The target was a BppU N-terminal domain-containing protein from Negativicutes.

Target sequence: MLRVKNNEIYLTRGDTASFTLDIVDDTRAKYEITDEDQILFTVKRSTSDTAVILQKAVVDKTITIKPAETADLPYGTYYYDVQLSRPDGFVATVITPSPFTICEEVTF

Starting minibinder: SSYSFYYEEDGNYLLFEDDNGVRVVEYADDVVDVYPSEDAEPIRLYAGESANVYLPESDEWLFVSLSRDGRYTYVILQEGNTVTIIIRLRR

Structure prediction before any mutation:
Amino acid sequence: MLRVKNNEIYLTRGDTASFTLDIVDDTRAKYEITDEDQILFTVKRSTSDTAVILQKAVVDKTITIKPAETADLPYGTYYYDVQLSRPDGFVATVITPSPFTICEEVTF
Amino acid sequence: SSYSFYYEEDGNYLLFEDDNGVRVVEYADDVVDVYPSEDAEPIRLYAGESANVYLPESDEWLFVSLSRDGRYTYVILQEGNTVTIIIRLRR
Repeated sequence: MLRVKNNEIYLTRGDTASFTLDIVDDTRAKYEITDEDQILFTVKRSTSDTAVILQKAVVDKTITIKPAETADLPYGTYYYDVQLSRPDGFVATVITPSPFTICEEVTF
Repeated sequence: SSYSFYYEEDGNYLLFEDDNGVRVVEYADDVVDVYPSEDAEPIRLYAGESANVYLPESDEWLFVSLSRDGRYTYVILQEGNTVTIIIRLRR
């Protein structure tokens, strides 16, 4: 089971999940995303923690979380964000820190 | 690759379209219409709302939500374990 509401992610531990991220702006000149840009999905235990639980680079607008990447995670709420970085040093957090909850395999 | 908005009608934004006639259209005031097929009546969502939408052409259910955080508007489309997040900068 995968559920996303208000940027809060709920994922059954050991399930495959696929995310497609599409970043759009009001005008083309503000946020023209190129192949040189990096988009990182990062999960931590808490927003103040330095240890990364899971980090994926977005490729072709997509990330996939594989079963093995969550299989050993304790159930509970973690936090994720999504950050865009450009070669000129521009950085924008396009999804601010939000709950990422690993759920038990027997319930939703 | 590059990302762009375009106006479909007088200030509307076409955020998603597929081959089955599913469309998501955002109005300038953060109102989204979800068309489950080419000729179907839309389902309207305001910020903070969500709905399950039946897609007759694919016999699938689409979960749609609309939210806002700061200058970003998020339209979230979920079909099974596949999620599309459309992130739009709002002025």

Nothing was measured; every structure and outcome here was predicted by computation.

The first variant combined Tyr74Thr, Ile76Asn and Gln78Asp, and the predicted outcome was weaker binding than the starting design's. Originally, the binder's Tyr74 and Gln78 hydrogen-bonded to the target's backbone, the former at Val94 and the latter at Leu2 and Val4, while Ile76 rested against target Val4. The variant could not be placed reliably, so its contacts were unknown. Shorter or more polar side chains may have failed to anchor this strand.

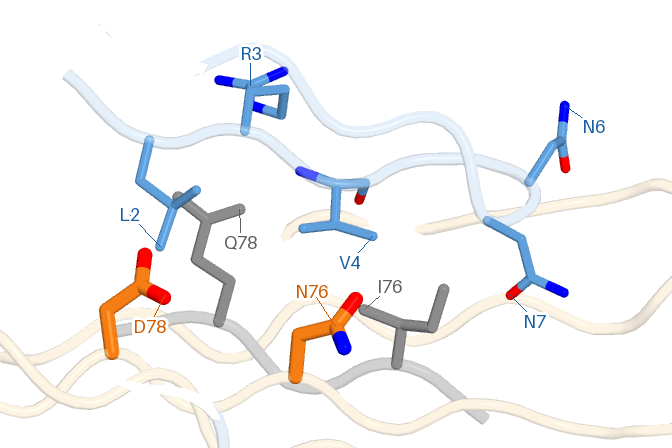
Gln78Asp and Ile76Asn overlaid on the earlier pose near target Leu2, Arg3 and Val4, with old side chains gray, new ones orange and target residues blue. Dashes in these pictures mark polar contacts in a single prediction; the description keeps to bonds found in a majority of the models.

The Phe5Asn, Ser50Tyr and Gly80Tyr variant honestly looked like a wash in the prediction, and the starting design stayed. Binder position 5 lost its packing against target Val24 and Asp25, and neither new tyrosine found a firm partner, suggesting that this packing contributed little.

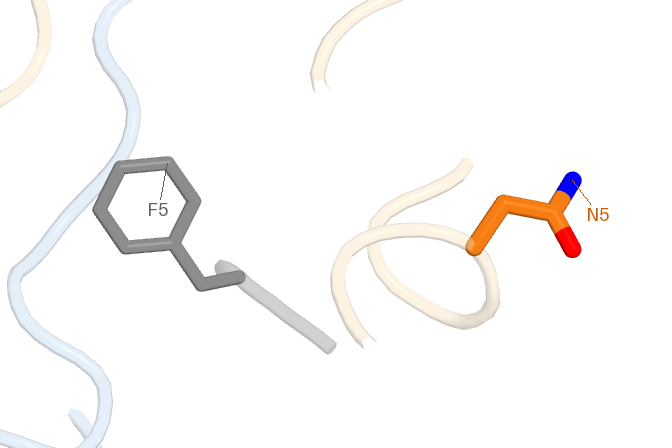
Phe5Asn, with the old binder overlaid on the new pose and no target residue near enough to draw.

Against the target, Thr84His with Ile85Trp made for a better predicted binder, which became the best design so far. His84 kept the threonine's contact with target Thr20 and added a hydrogen bond to Asp22. Trp85 preserved the backbone pairing with target Thr20 and Asp22 and the packing against Leu21 and Ile95, but also reached Val4, Ile9, Phe19 and Tyr80 and hydrogen-bonded to Asn7. The large indole ring apparently filled a hydrophobic pocket that isoleucine had only partly occupied.

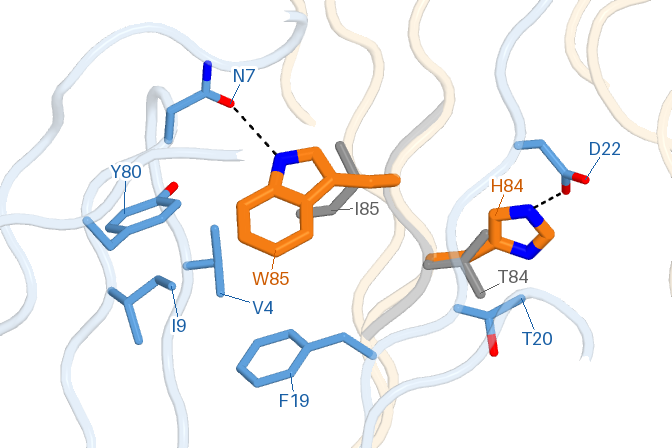
Ile85Trp and Thr84His among target Val4, Asn7, Ile9, Phe19, Thr20, Asp22 and Tyr80.

Tyr72Trp and Thr82Tyr were evaluated together, and the computed call on binding was unfavorable. The binder's Tyr72 had lain against target Thr93 and Val94 and hydrogen-bonded to the Thr93 backbone, whereas tryptophan only grazed them, perhaps being too bulky to settle there. The new Tyr82 did lean on target Ser18, but binder Trp85 lost its bond to target Asn7. Both swaps were dropped.

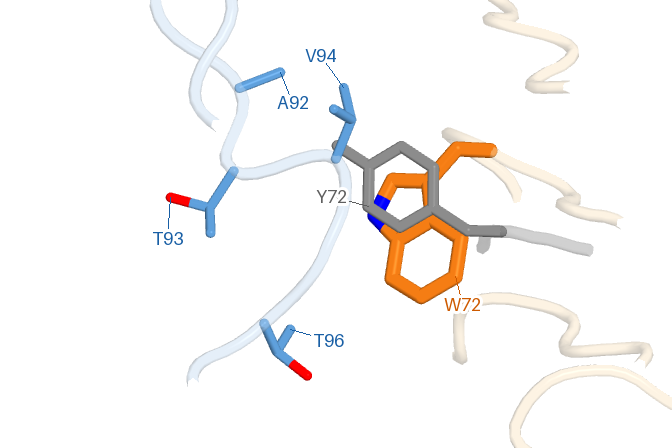
Tyr72Trp beside target Ala92, Thr93, Val94 and Thr96.

Arg71Met, Tyr74Lys and Asn81Ala together were expected to weaken the complex and were not kept. Lys74 still touched target Asn7 and Ile95 but lacked the tyrosine's hydrogen bond to the Val94 backbone. Ala81 retained backbone pairing with target Ser18 while losing the asparagine's hold on Leu2. Binder position 71 made no lasting contact either way, so the other swaps were the likelier causes.

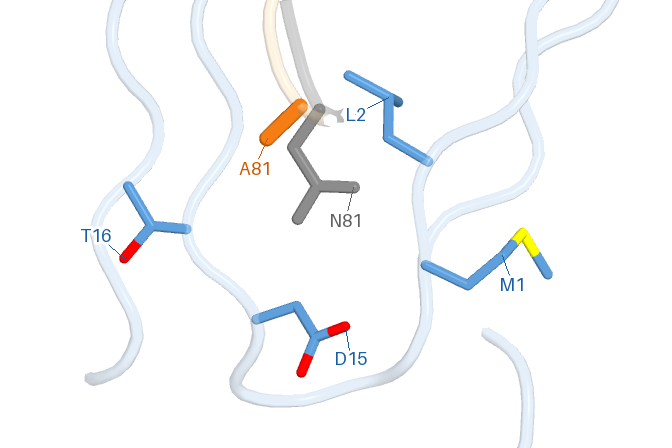
Asn81Ala near target Met1, Leu2, Asp15 and Thr16.

Thr82Glu, Trp85Arg and Leu89Met, as modelled, likely disfavored complex formation and were set aside. Arg85 hydrogen-bonded to target Asn7 and Tyr80 but gave up the tryptophan's contacts with Val4, Ile9 and Phe19. Placing a charge in that greasy pocket probably cost more than polar bonds repaid. Glu82 remained peripheral, and Met89 added a backbone bond to target Asp26.

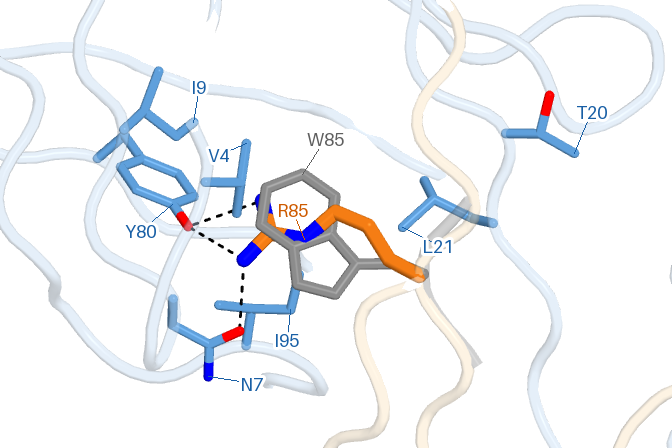
Trp85Arg among target Val4, Asn7, Ile9, Leu21, Tyr80 and Ile95.

The predicted outcome of Trp85Tyr with Leu89Arg was no real change in binding, so the best design so far stood. Tyr85 no longer reached target Val4 or Ile9, but held an aromatic ring against Phe19, Leu21 and Ile95 and hydrogen-bonded to Tyr80. Arg89 added a salt bridge to target Asp25 and contact with Phe90. Either tyrosine was an adequate substitute or the arginine made up its shortfall.

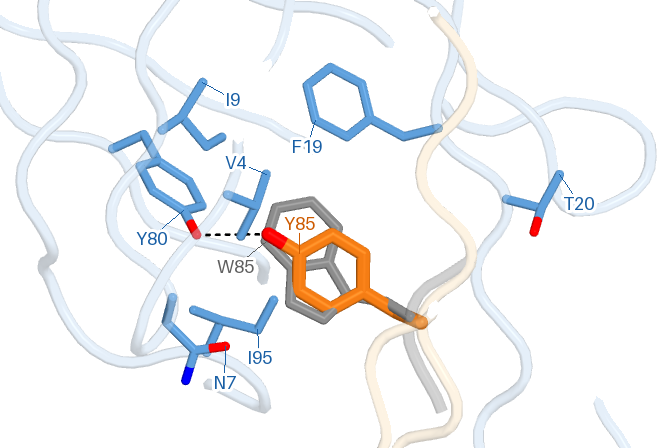
Trp85Tyr among target Val4, Ile9, Phe19, Tyr80 and Ile95.

The His84Ala variant honestly looked like a step backward in the model, and histidine stayed. Alanine lost the hydrogen bond and packing with target Asp22 and merely brushed Thr20, while the binder's neighboring Trp85 lost touch with target Tyr80. Made alone, this swap indicated that the histidine contributed in its own right.

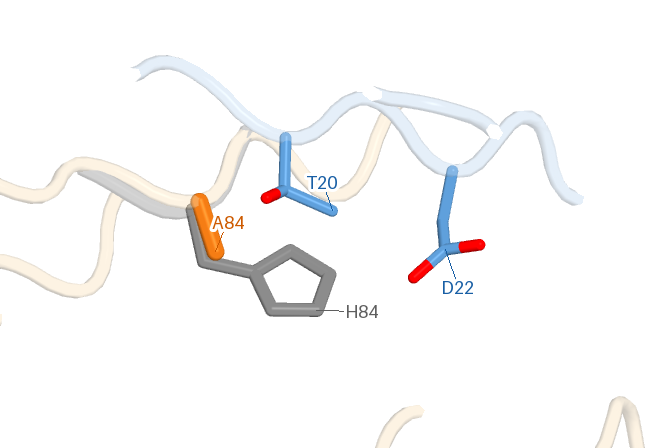
His84Ala beside target Thr20 and Asp22.

Tyr72Leu made for a better predicted binder against the target and was carried forward. Leucine kept the contact with target Val94 but gave up those with Thr93. Elsewhere, binder Phe63 and Thr82 settled against target Asn6 and Ser18, respectively, and binder His84 moved its hydrogen bond from target Asp22 to Thr20. A compact aliphatic side chain may have suited the valine better than a ring did, though the contacts alone did not explain the gain.

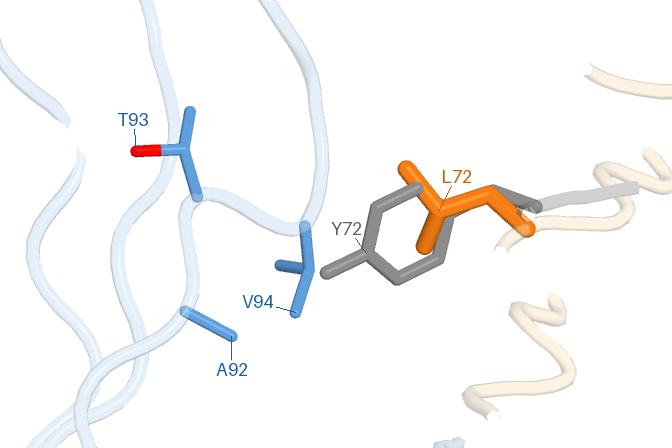
Tyr72Leu beside target Ala92, Thr93 and Val94.

When Gly80Ser, Val83Phe and Leu89Ser were evaluated, the call on predicted binding was strongly unfavorable, and none was kept. The binder's Val83 had nestled among target Leu2, Val4 and Phe19, and its Leu89 against target Phe90 and Ala92. No trustworthy arrangement emerged for the variant. Phenylalanine may have crowded the paired strands apart, and serine offered little hydrophobic surface, but these effects could not be separated.

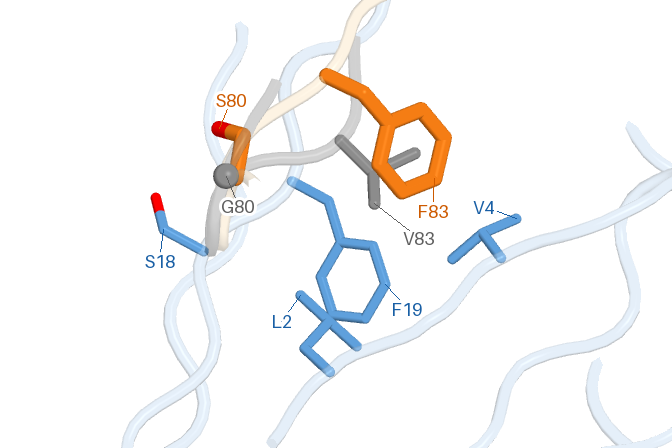
Val83Phe and Gly80Ser near target Leu2, Val4, Ser18 and Phe19.

Thr82Ile, His84Thr and Trp85Ile were expected to weaken the complex and were discarded. The latter two restored the starting residues. Ile85 kept its backbone pairing but packed only against target Leu21, leaving Ile9, Phe19, Tyr80 and Ile95. Thr84 lost the histidine's bond to target Thr20, and Ile82 lost the contact with target Ser18. Strand pairing seemed to work best with the adjacent pocket filled.

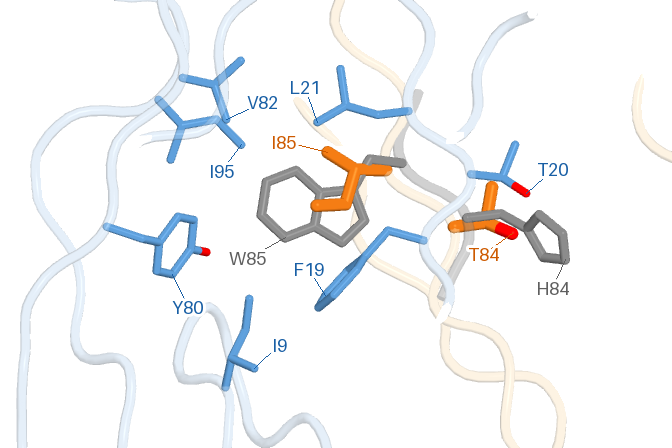
Trp85Ile and His84Thr among target Ile9, Phe19, Thr20, Leu21, Tyr80 and Ile95.

Val83Ala with Arg88Phe likely favored complex formation, according to the prediction, and this variant became the best design so far. Ala83 kept the backbone bonds to target Ser18 and Thr20 and still touched Phe19, though no longer Leu2 or Val4. Phe88 lay against target Val24, as arginine had. A small residue may have eased strand pairing, or an uncharged ring may have suited the valine; neither swap was tested alone.

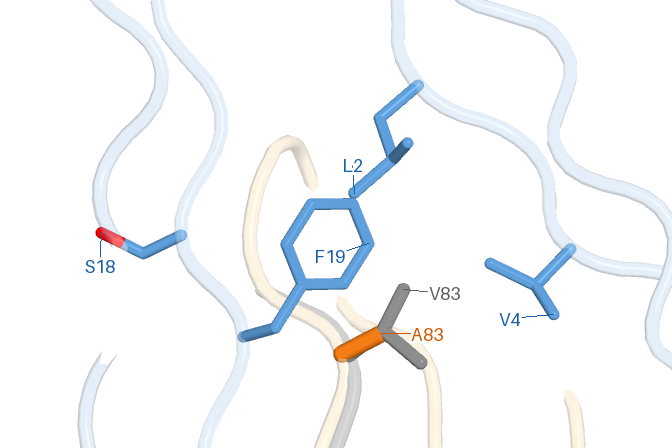
Val83Ala near target Leu2, Val4, Ser18 and Phe19.

The computed outcome of Tyr74Phe was a large loss of binding, so tyrosine was retained. It had packed against target Asn7 and Ile95 and hydrogen-bonded to the Val94 backbone, whereas phenylalanine held no stable contact at all. The two differ only by a hydroxyl group, which suggested that this bond held the whole ring in place.

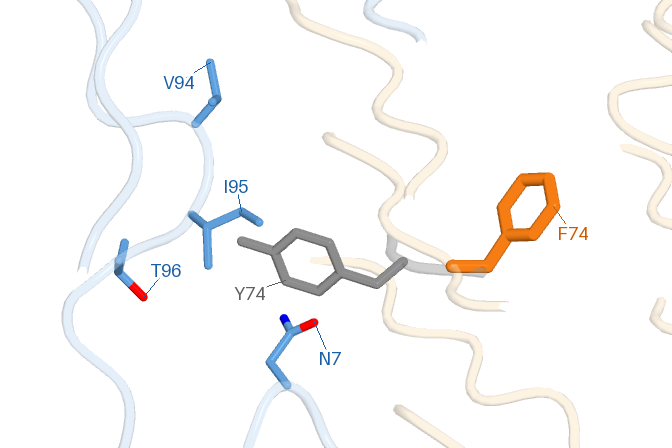
Tyr74Phe beside target Asn7, Val94, Ile95 and Thr96.

The Phe5Arg and Leu89Glu variant frankly looked like a setback in the model and was not adopted. Arg5 traded packing against target Asp22 and Val24 for a salt bridge to Asp22, but sat near the like-charged Lys61. Glu89 left target Ile23 and Val94 for a salt bridge to Lys30 and a hydrogen bond to Tyr31. The new charge pairs apparently did not compensate for the lost hydrophobic contact and possible repulsion.

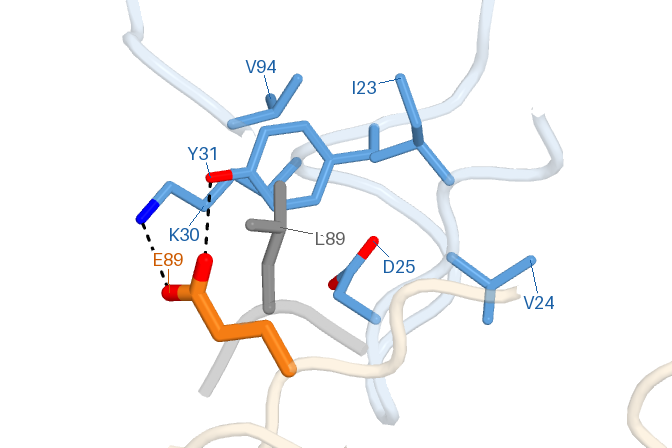
Leu89Glu among target Ile23, Val24, Asp25, Lys30, Tyr31 and Val94.

Against the target, Glu17Tyr, Val31Thr and Ser50Glu made for a better predicted binder, and all three were kept. Unlike the serine before it, Glu50 reached target Asn6, packing against it and forming a hydrogen bond. Binder Trp85 also regained its bond to target Asn7. Binder positions 17 and 31 had no persistent target contact before or after, making Glu50 the plausible but unproven contributor.

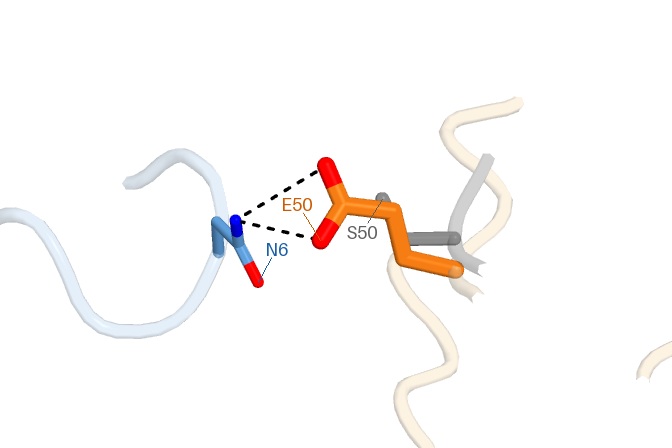
Ser50Glu beside target Asn6.

Phe63Tyr, Ser65Asn and Gln78Asn were evaluated together, and the computed call on binding was strongly unfavorable. Tyr63 gained a hydrogen bond to target Asn6 while binder Glu50 lost its own, possibly through competition. Asn65 found no steady partner, and the shorter Asn78 bonded to the target's backbone at Val4 instead of Leu2. Binder Tyr74 also lost its bond to target Val94, which may have explained part of the drop.

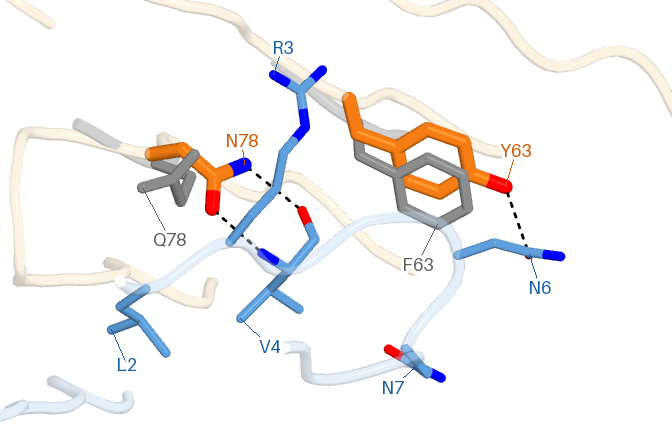
Gln78Asn and Phe63Tyr near target Leu2, Arg3, Val4, Asn6 and Asn7.

The best design overall carried Glu17Tyr, Val31Thr, Ser50Glu, Tyr72Leu, Val83Ala, Thr84His, Ile85Trp and Arg88Phe. It was predicted to bind far better than the start, with a confidently modelled interface.

Final sequence: SSYSFYYEEDGNYLLFYDDNGVRVVEYADDTVDVYPSEDAEPIRLYAGEEANVYLPESDEWLFVSLSRDGRLTYVILQEGNTAHWIIFLRR

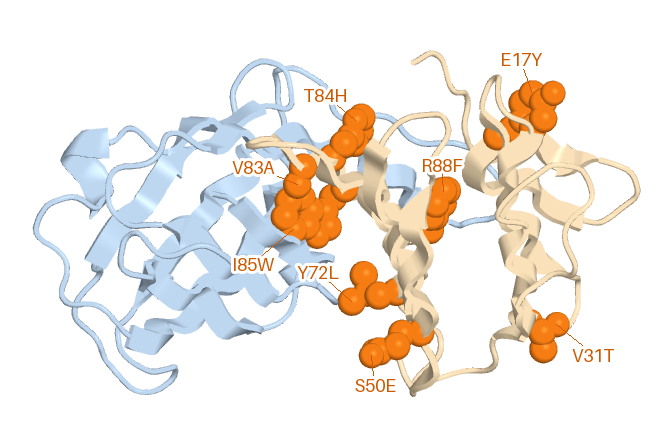
The whole final complex, with the target pale blue, the binder pale orange and side chains that differ from the start as orange spheres.

The predictions favored a binder whose positions 81, 83, 85, 87 and 89 paired, backbone to backbone, with the target strand from Ser18 to Asp26. Along that stretch, they preferred a large aromatic at 85, with tryptophan reaching most of the pocket around target Ile9, Phe19 and Ile95, and histidine at 84, facing target Thr20 and Asp22. Combined swaps gave more tentative support to a small residue at 83, phenylalanine at 88 and, farther away, glutamate at 50 for target Asn6. On the binder's neighboring strand, the predictions favored leucine at 72 against target Val94 and especially tyrosine at 74, bonded to that residue's backbone, with glutamine probably best retained at 78. The clearest things to avoid were removing the Tyr74 hydroxyl and trimming His84. Bulk at 72 or 83, a charge at 85 and a shorter side chain at 78 also appeared in variants expected to bind less well.